The target is a nicotinamide riboside kinase from the bacterial family Lewinellaceae. The site is formed mainly by two of its helices, with a strand and nearby loops at the edges, and the binder is a 65-residue helical minibinder.

Target sequence: MMKLAPKSEASKESEAFSILITGPESSGKTTLARDLAFALDGLYVEEAARAYLLERNGDYSAADLPAIWQKQKEAEDAARATSASFVICDTGPEVIRIWAEVKYGSCPEEVLHAAKTRHYDLILLCYPDLPWEEDPLREAPEAEDRLILFEHYLAVLPKERTVIIEGENRLRQALVCTADFSRRNRTFAD

Starting binder: MLTEKEKLEIEKMELEEILRALPSRVFKIYRSEDYGEESEIIVDEIWDMAMEVFKKIDEIERKLQ

The predicted pose of the binder on its target:
Amino acid sequence: MMKLAPKSEASKESEAFSILITGPESSGKTTLARDLAFALDGLYVEEAARAYLLERNGDYSAADLPAIWQKQKEAEDAARATSASFVICDTGPEVIRIWAEVKYGSCPEEVLHAAKTRHYDLILLCYPDLPWEEDPLREAPEAEDRLILFEHYLAVLPKERTVIIEGENRLRQALVCTADFSRRNRTFAD
Amino acid sequence: MLTEKEKLEIEKMELEEILRALPSRVFKIYRSEDYGEESEIIVDEIWDMAMEVFKKIDEIERKLQ
């Protein structure tokens, strides 16, 4: 029936509302991302770097960064291909780019391209105002170092879709932001 | 017959389920066409309730220590 044309369009690509959660170490990203995904009945996409680095006991080089991004991209793409209304990504190519630039002074082209072109409907940037937590995979334990990294995030993220999450009730802030941004895109299923 | 510890753990689980459900309700209110000053009051009341549930969970956790 001609009335069902919209259903055939839905079979092409998912129109899930994509949310990137990012920021320096110990800024509460993973907790926020998991809680937000649960609240939205959305899909959580885990940060691929953690599993990748644990398998290598934290031993890596610049050559590993494109592989880490590829694993992250595959998980994101799989989540976006589902019928989920919301996809919550625990970091993306931006964290890998910033890490490459800070540690090696340059970024592999594949990662840099992804960081400049990968689209997220909303970006939640976590301010590093939480107590630092020991993590053998993290290399920025000082509060001043985390603030320097935060400035790198501000410099590369698209300002029109980036909201800083800080202070108390971070989940409430994230819910407000999501509601505001997804309201403008009322084509998403509720 | 349940021990005191077991009764407290069950109560904690029930409270945690309540606490987990509240953010989804808040999101639906934020998205409503009628969101405004009255909606904000309702959301504040829901978050106040969440804080009270959290306080009860904390009290139970202290009893379990």

At the outset, the binder's first helix sets Arg20 against target Phe38 and Pro23 against target Leu171, with Phe27, Tyr30 and Arg31 making contacts further along. From its second helix, Glu40, Asp44 and Trp47 gather around target Arg172. All structures and mutation effects described here are computed predictions, not measurements. Each mutant is compared with the working design, the best sequence up to that point.

## Val43 to Phe

Changing binder Val43 to Phe is computed to be strongly unfavorable. The valine, on the second helix, only grazes target Arg172, and the mutant cannot be placed on the target with confidence. The larger ring may crowd this spot, but there are no reliable contacts to confirm that.

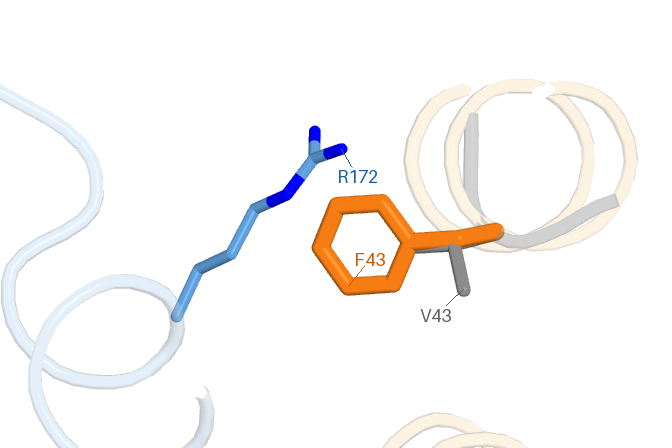
Val43 to Phe laid onto the earlier pose near target Arg172, with the old side chain gray, the new one orange and the target's residues blue. Only one of the repeated predictions is pictured each time, with dashes for its possible hydrogen bonds; some don't hold up in repeat predictions, and the text doesn't count them.

## Phe27 to Leu

Predicted affinity decreases sharply when Phe27 becomes Leu. The original ring reaches from the first helix into a largely nonpolar patch of target Leu40, Phe86, Leu175, Thr178 and Ala179. With leucine, no dependable binding arrangement emerges. It is also hydrophobic, but probably too small to replace a broad, flat ring here.

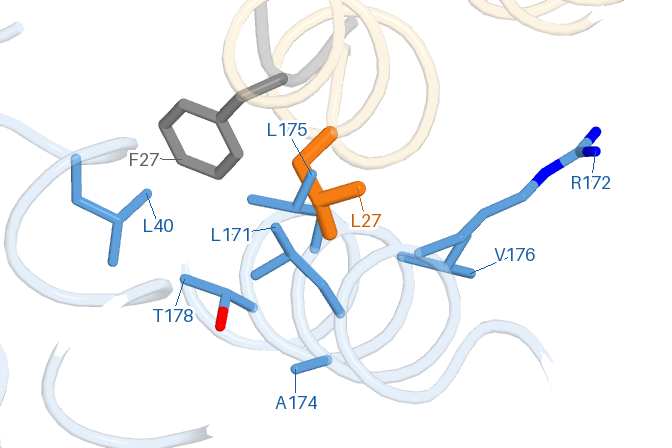
Phe27 to Leu laid onto the earlier pose, among target residues including Leu40, Leu175 and Thr178.

## Arg31 to Lys

The Arg31 to Lys mutant is a poorer predicted binder. Arginine rests against target Ala179, whereas the mutant's position on the target is uncertain. Both side chains are positive, which suggests that arginine's reach or its flat guanidinium group matters beyond charge alone.

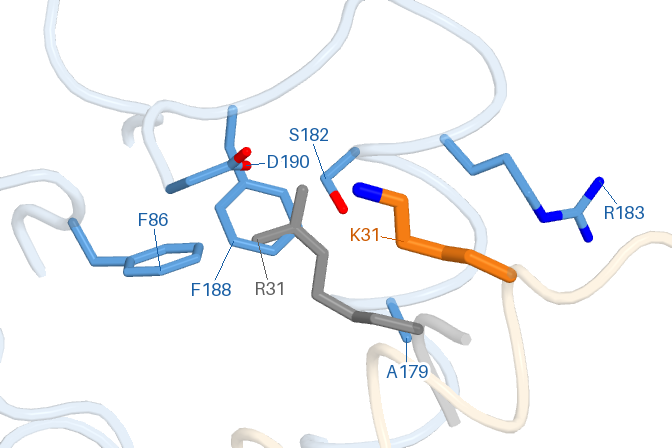
Arg31 to Lys, with target residues including Ala179, Ser182 and Phe188.

## Glu33 to Val

Mutating Glu33 to Val reduces predicted binding, so the starting sequence remains the working design. This binder loop residue has no consistent target partner, and the mutant has no reliable placement, leaving the result unexplained by contacts. A branched, nonpolar residue may suit the turn poorly.

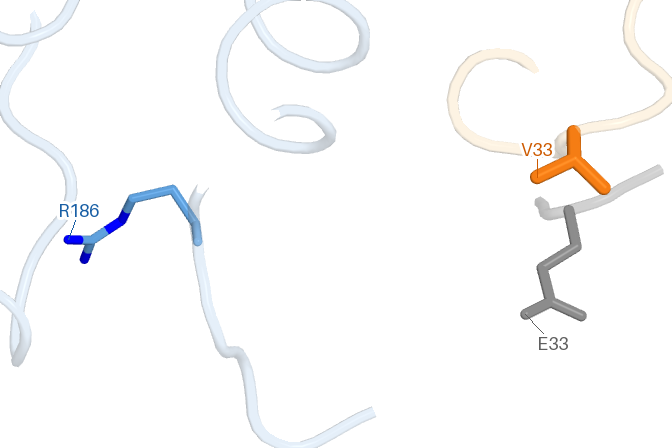
Glu33 to Val, shown with target Arg186.

## Tyr30 to Leu

With Tyr30 changed to Leu, predicted affinity increases, and the mutation is kept. Tyrosine hydrogen bonds to target Arg172 and lies against Leu175, Val176 and Ala179. Leucine retains the Leu175 and Val176 contacts and a backbone hydrogen bond to target Arg183.

Elsewhere, binder Ser24 meets target Ala39, while binder Arg31 leaves Ala179 and binder Glu40 loses its salt bridge to Arg172. A compact aliphatic group seems to fit this nonpolar helix face well enough to outweigh those losses.

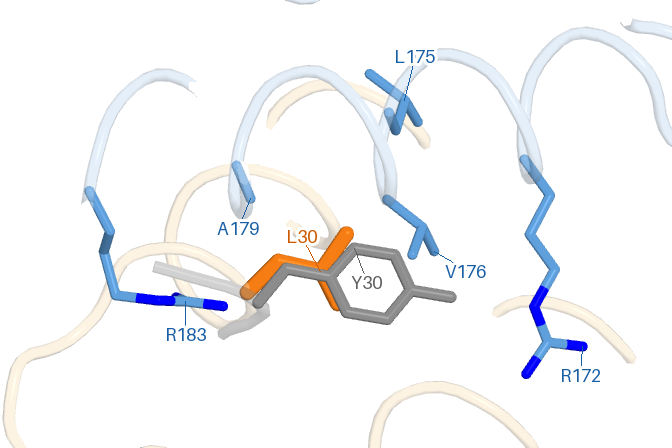
Tyr30 to Leu beside target Arg172, Leu175, Val176, Ala179 and Arg183.

## Trp47 to Gln

Replacing Trp47 with Gln is computed to be unfavorable. In the working design, this second-helix tryptophan hydrogen bonds to target Asn169 and covers Leu171 and Arg172. Glutamine only skims Asn169 and Arg172. It can form hydrogen bonds too, so the likely shortfall is the wide surface of the indole ring.

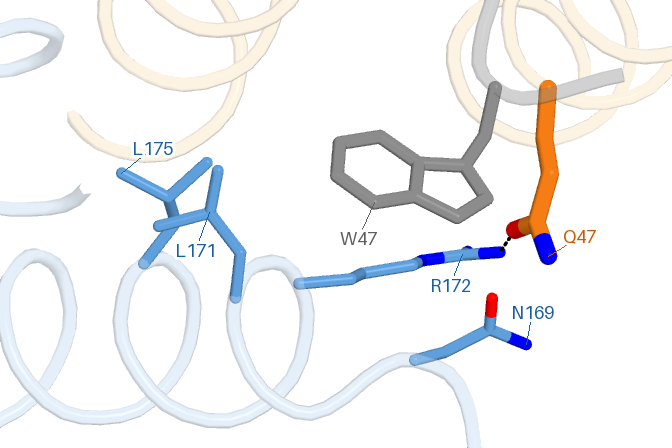
Trp47 to Gln, with target Asn169, Leu171, Arg172 and Leu175.

## Phe54 to Lys

Phe54 to Lys gives a better predicted binder and joins Leu30 in the working design. Neither residue at this second-helix position makes lasting contact with the target. Some distance away, binder Arg31 picks up target Ala179 and Phe188, and binder Ser24 lets go of Ala39. The effect is presumably indirect, perhaps because lysine suits a solvent-facing position better than an oily ring does.

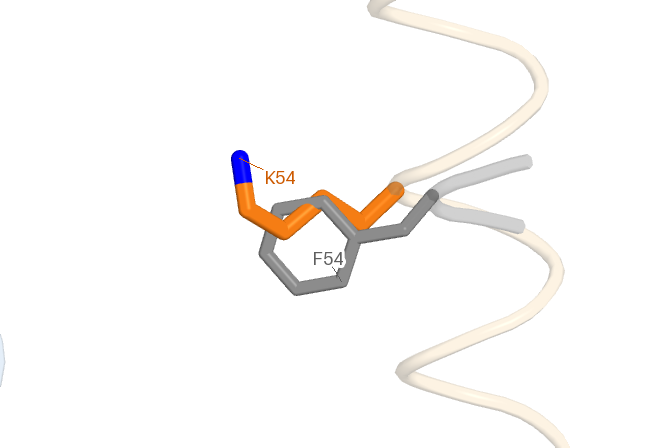
Phe54 to Lys, with no target residue close enough to be drawn.

## Pro23 to Tyr

Predicted binding is greatly improved by changing Pro23 to Tyr, and this mutation is carried forward too. Proline touches only target Leu171, while tyrosine spans Phe38, Ala39 and Leu171, linking both helices of the site. Binder Glu16 and Leu19 also come against Phe38, and binder Arg20 reaches target Asp41. In exchange, binder Phe27 loses target Leu175, and Trp47 loses its hydrogen bond to Asn169.

The ring probably fills space that proline leaves empty. Removing a proline, which cannot donate a backbone hydrogen bond, may also let the first helix sit more evenly along the target.

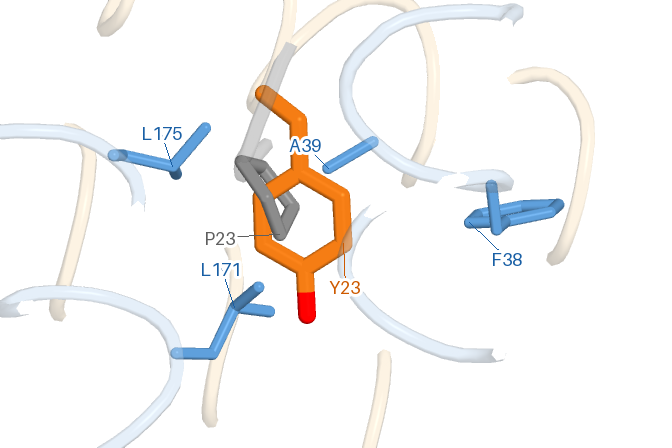
Pro23 to Tyr among target Phe38, Ala39, Leu171 and Leu175.

## Tyr23 to Ile

Turning the new Tyr23 into Ile makes a much poorer predicted binder. Isoleucine touches target Ala39 and Leu175 but gives up Phe38 and Leu171. Being hydrophobic is apparently not enough, as a short, branched side chain lacks the ring's reach across the site.

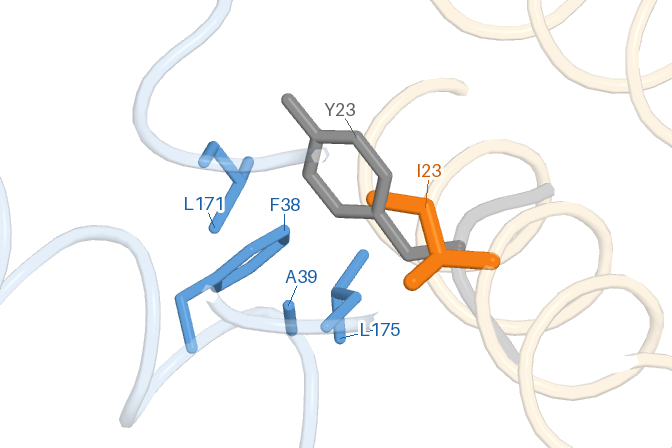
Tyr23 to Ile, with target Phe38, Ala39, Leu171 and Leu175.

## Tyr23 to His

Predicted affinity decreases when Tyr23 is replaced by His. The smaller ring holds on to target Phe38 and Ala39 but loses Leu171. The penalty is milder than with isoleucine, consistent with an aromatic ring next to Phe38 doing part of tyrosine's job.

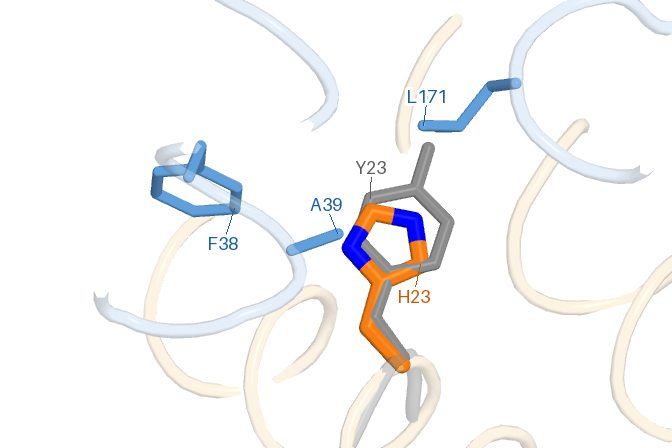
Tyr23 to His near target Phe38, Ala39 and Leu171.

## Arg20 to Gln

Arg20 to Gln leaves predicted binding essentially unchanged, and the working design keeps arginine. Both residues lie against target Phe38 and Asp41, and glutamine adds a hydrogen bond to the Phe38 backbone. Either the positive charge matters little, even beside an aspartate, or the new bond offsets its loss.

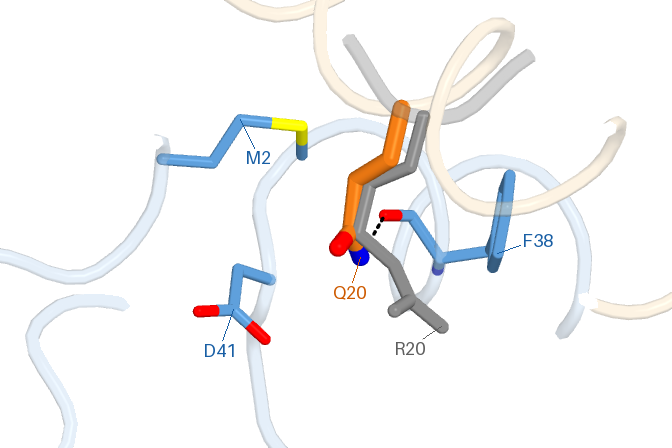
Arg20 to Gln, with target Met2, Phe38 and Asp41.

## Phe27 to Trp

Enlarging Phe27 to Trp is computed to be unfavorable. Tryptophan meets the same target residues, Leu40, Phe86, Thr178 and Ala179, but other contacts suffer. Binder Arg20 separates from target Asp41, and binder Arg31 loses both target Ala179 and a hydrogen bond to Ser182. The bulkier ring may nudge the first helix out of position.

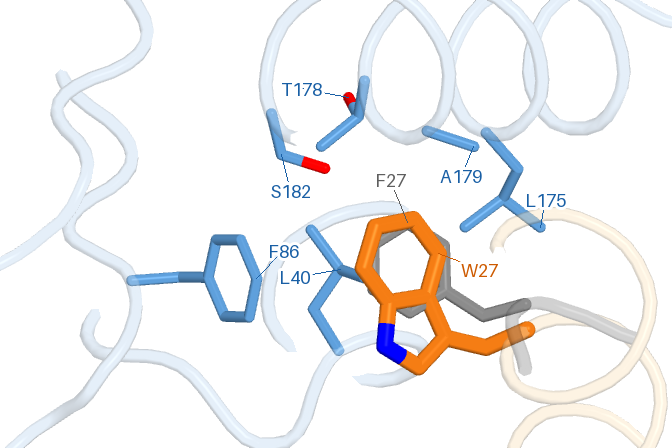
Phe27 to Trp, with target residues including Leu40, Phe86, Ala179 and Ser182.

## Phe27 to Tyr

The Phe27 to Tyr mutant has about the same predicted affinity and is not adopted. Its ring still sits against target Leu40, Phe86, Thr178 and Ala179, while binder Arg31 gains a packing contact with target Ser182. Taken with leucine and tryptophan, this suggests that the patch prefers a single six-membered ring and tolerates a hydroxyl on it.

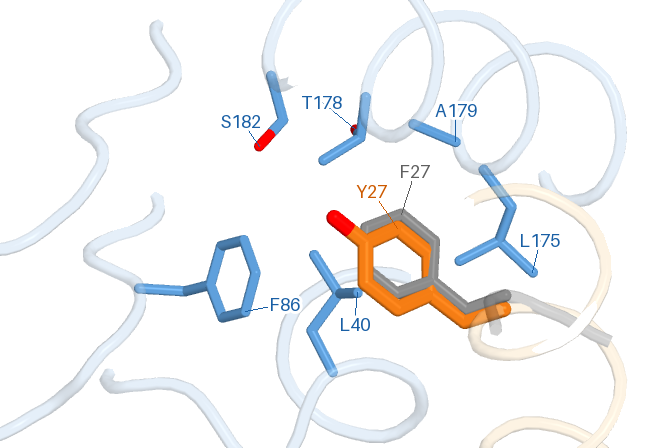
Phe27 to Tyr, with target residues including Leu40, Phe86, Thr178 and Ala179.

## Glu16 to Lys

Swapping Glu16 for Lys is computed to be neutral, so glutamate stays. Either side chain leans on target Phe38 from the first helix. Since reversing the charge makes little difference, the contact probably relies on the carbon stretch that both residues share.

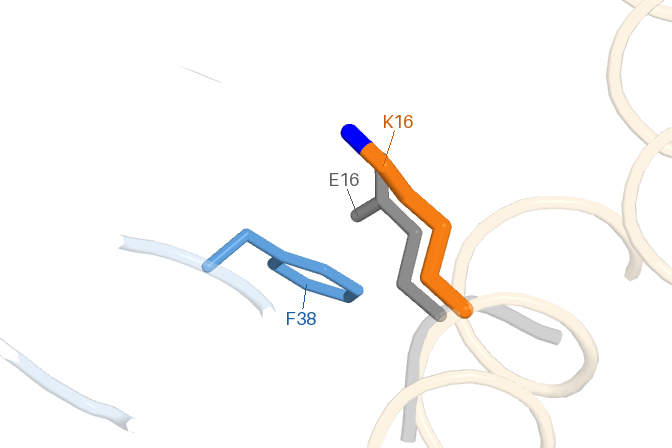
Glu16 to Lys next to target Phe38.

## Glu33 to Asp

Predicted binding holds steady when Glu33 is shortened to Asp, and the mutation is not kept. Glutamate has no regular target partner, and aspartate only brushes target Arg183. Set beside the valine mutant, this hints that the binder's loop prefers a polar or acidic residue.

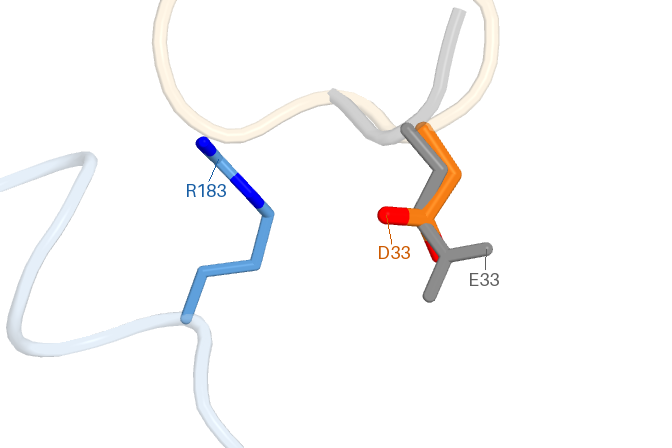
Glu33 to Asp, shown with target Arg183.

## Glu16 to Met

Changing Glu16 to Met makes no appreciable difference to predicted affinity, and glutamate again remains. Methionine touches target Phe38 just as glutamate does. Acidic, basic and nonpolar residues all fare alike here, as might be expected at the rim of an interface.

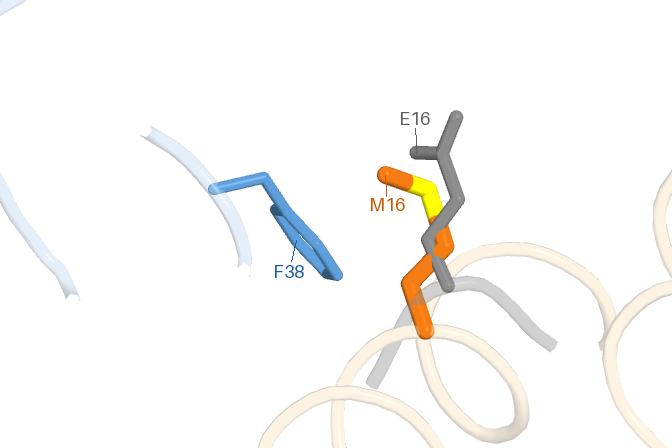
Glu16 to Met next to target Phe38.

## Tyr23 to Ala

Trimming Tyr23 to Ala greatly reduces predicted binding, so tyrosine is retained. Alanine reaches only target Ala39. Binder Glu16 and Leu19 lose target Phe38 and binder Arg20 loses Asp41, although binder Phe27 regains Leu175. Alanine is an excellent helix former, so tyrosine's advantage probably comes largely from its ring, beyond any benefit of removing proline.

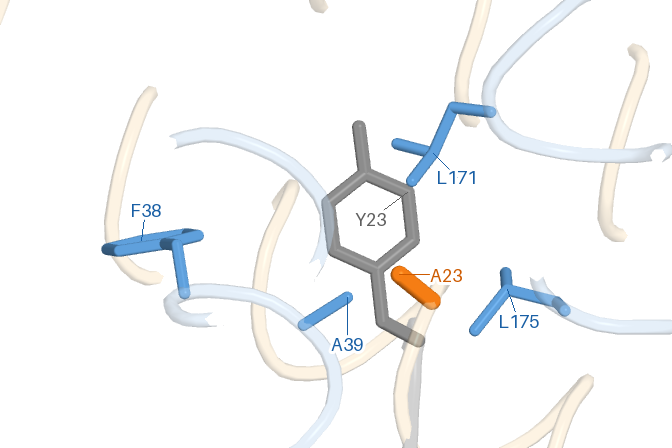
Tyr23 to Ala among target Phe38, Ala39, Leu171 and Leu175.

## The resulting design

The best design overall combines Tyr30 to Leu, Phe54 to Lys and Pro23 to Tyr, and it is a far better predicted binder than the starting sequence, with a confidently modelled interface.

Final binder: MLTEKEKLEIEKMELEEILRALYSRVFKILRSEDYGEESEIIVDEIWDMAMEVKKKIDEIERKLQ

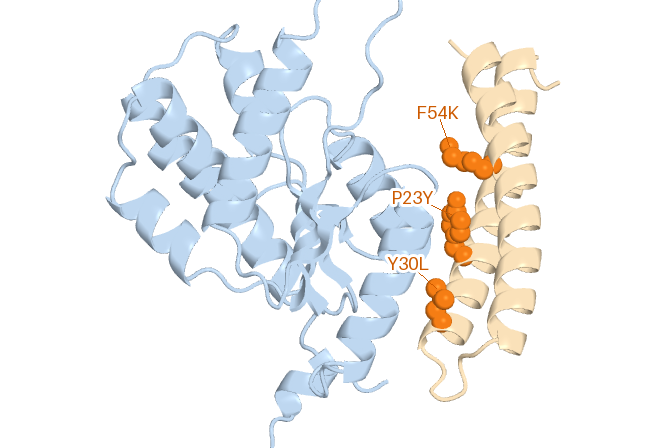
The whole final complex, with the target pale blue, the binder pale orange and the side chains that differ from the start as orange spheres.

## What this target wants

The predictions favor a first helix carrying two well-sized aromatic residues. At binder position 23, tyrosine bridges target Phe38, Ala39 and Leu171. At position 27, phenylalanine or tyrosine fits the patch around target Leu40, Phe86, Thr178 and Ala179. Further along, leucine is preferred to tyrosine at position 30, against target Leu175 and Val176, and arginine to lysine at 31, by target Ala179, Ser182 and Phe188.

On the second helix, the predictions favor tryptophan at 47, over target Leu171, Arg172 and Leu175, and lysine over phenylalanine at 54, away from the interface. Binder Asp44 keeps a salt bridge to target Arg172, though no mutant tests its value. Positions 16 and 20 tolerate changes in charge.

For predicted binding, the things to avoid are smaller residues at 23, leucine or tryptophan at 27, a bulky ring at 43, valine in the loop at 33, and loss of the indole at 47.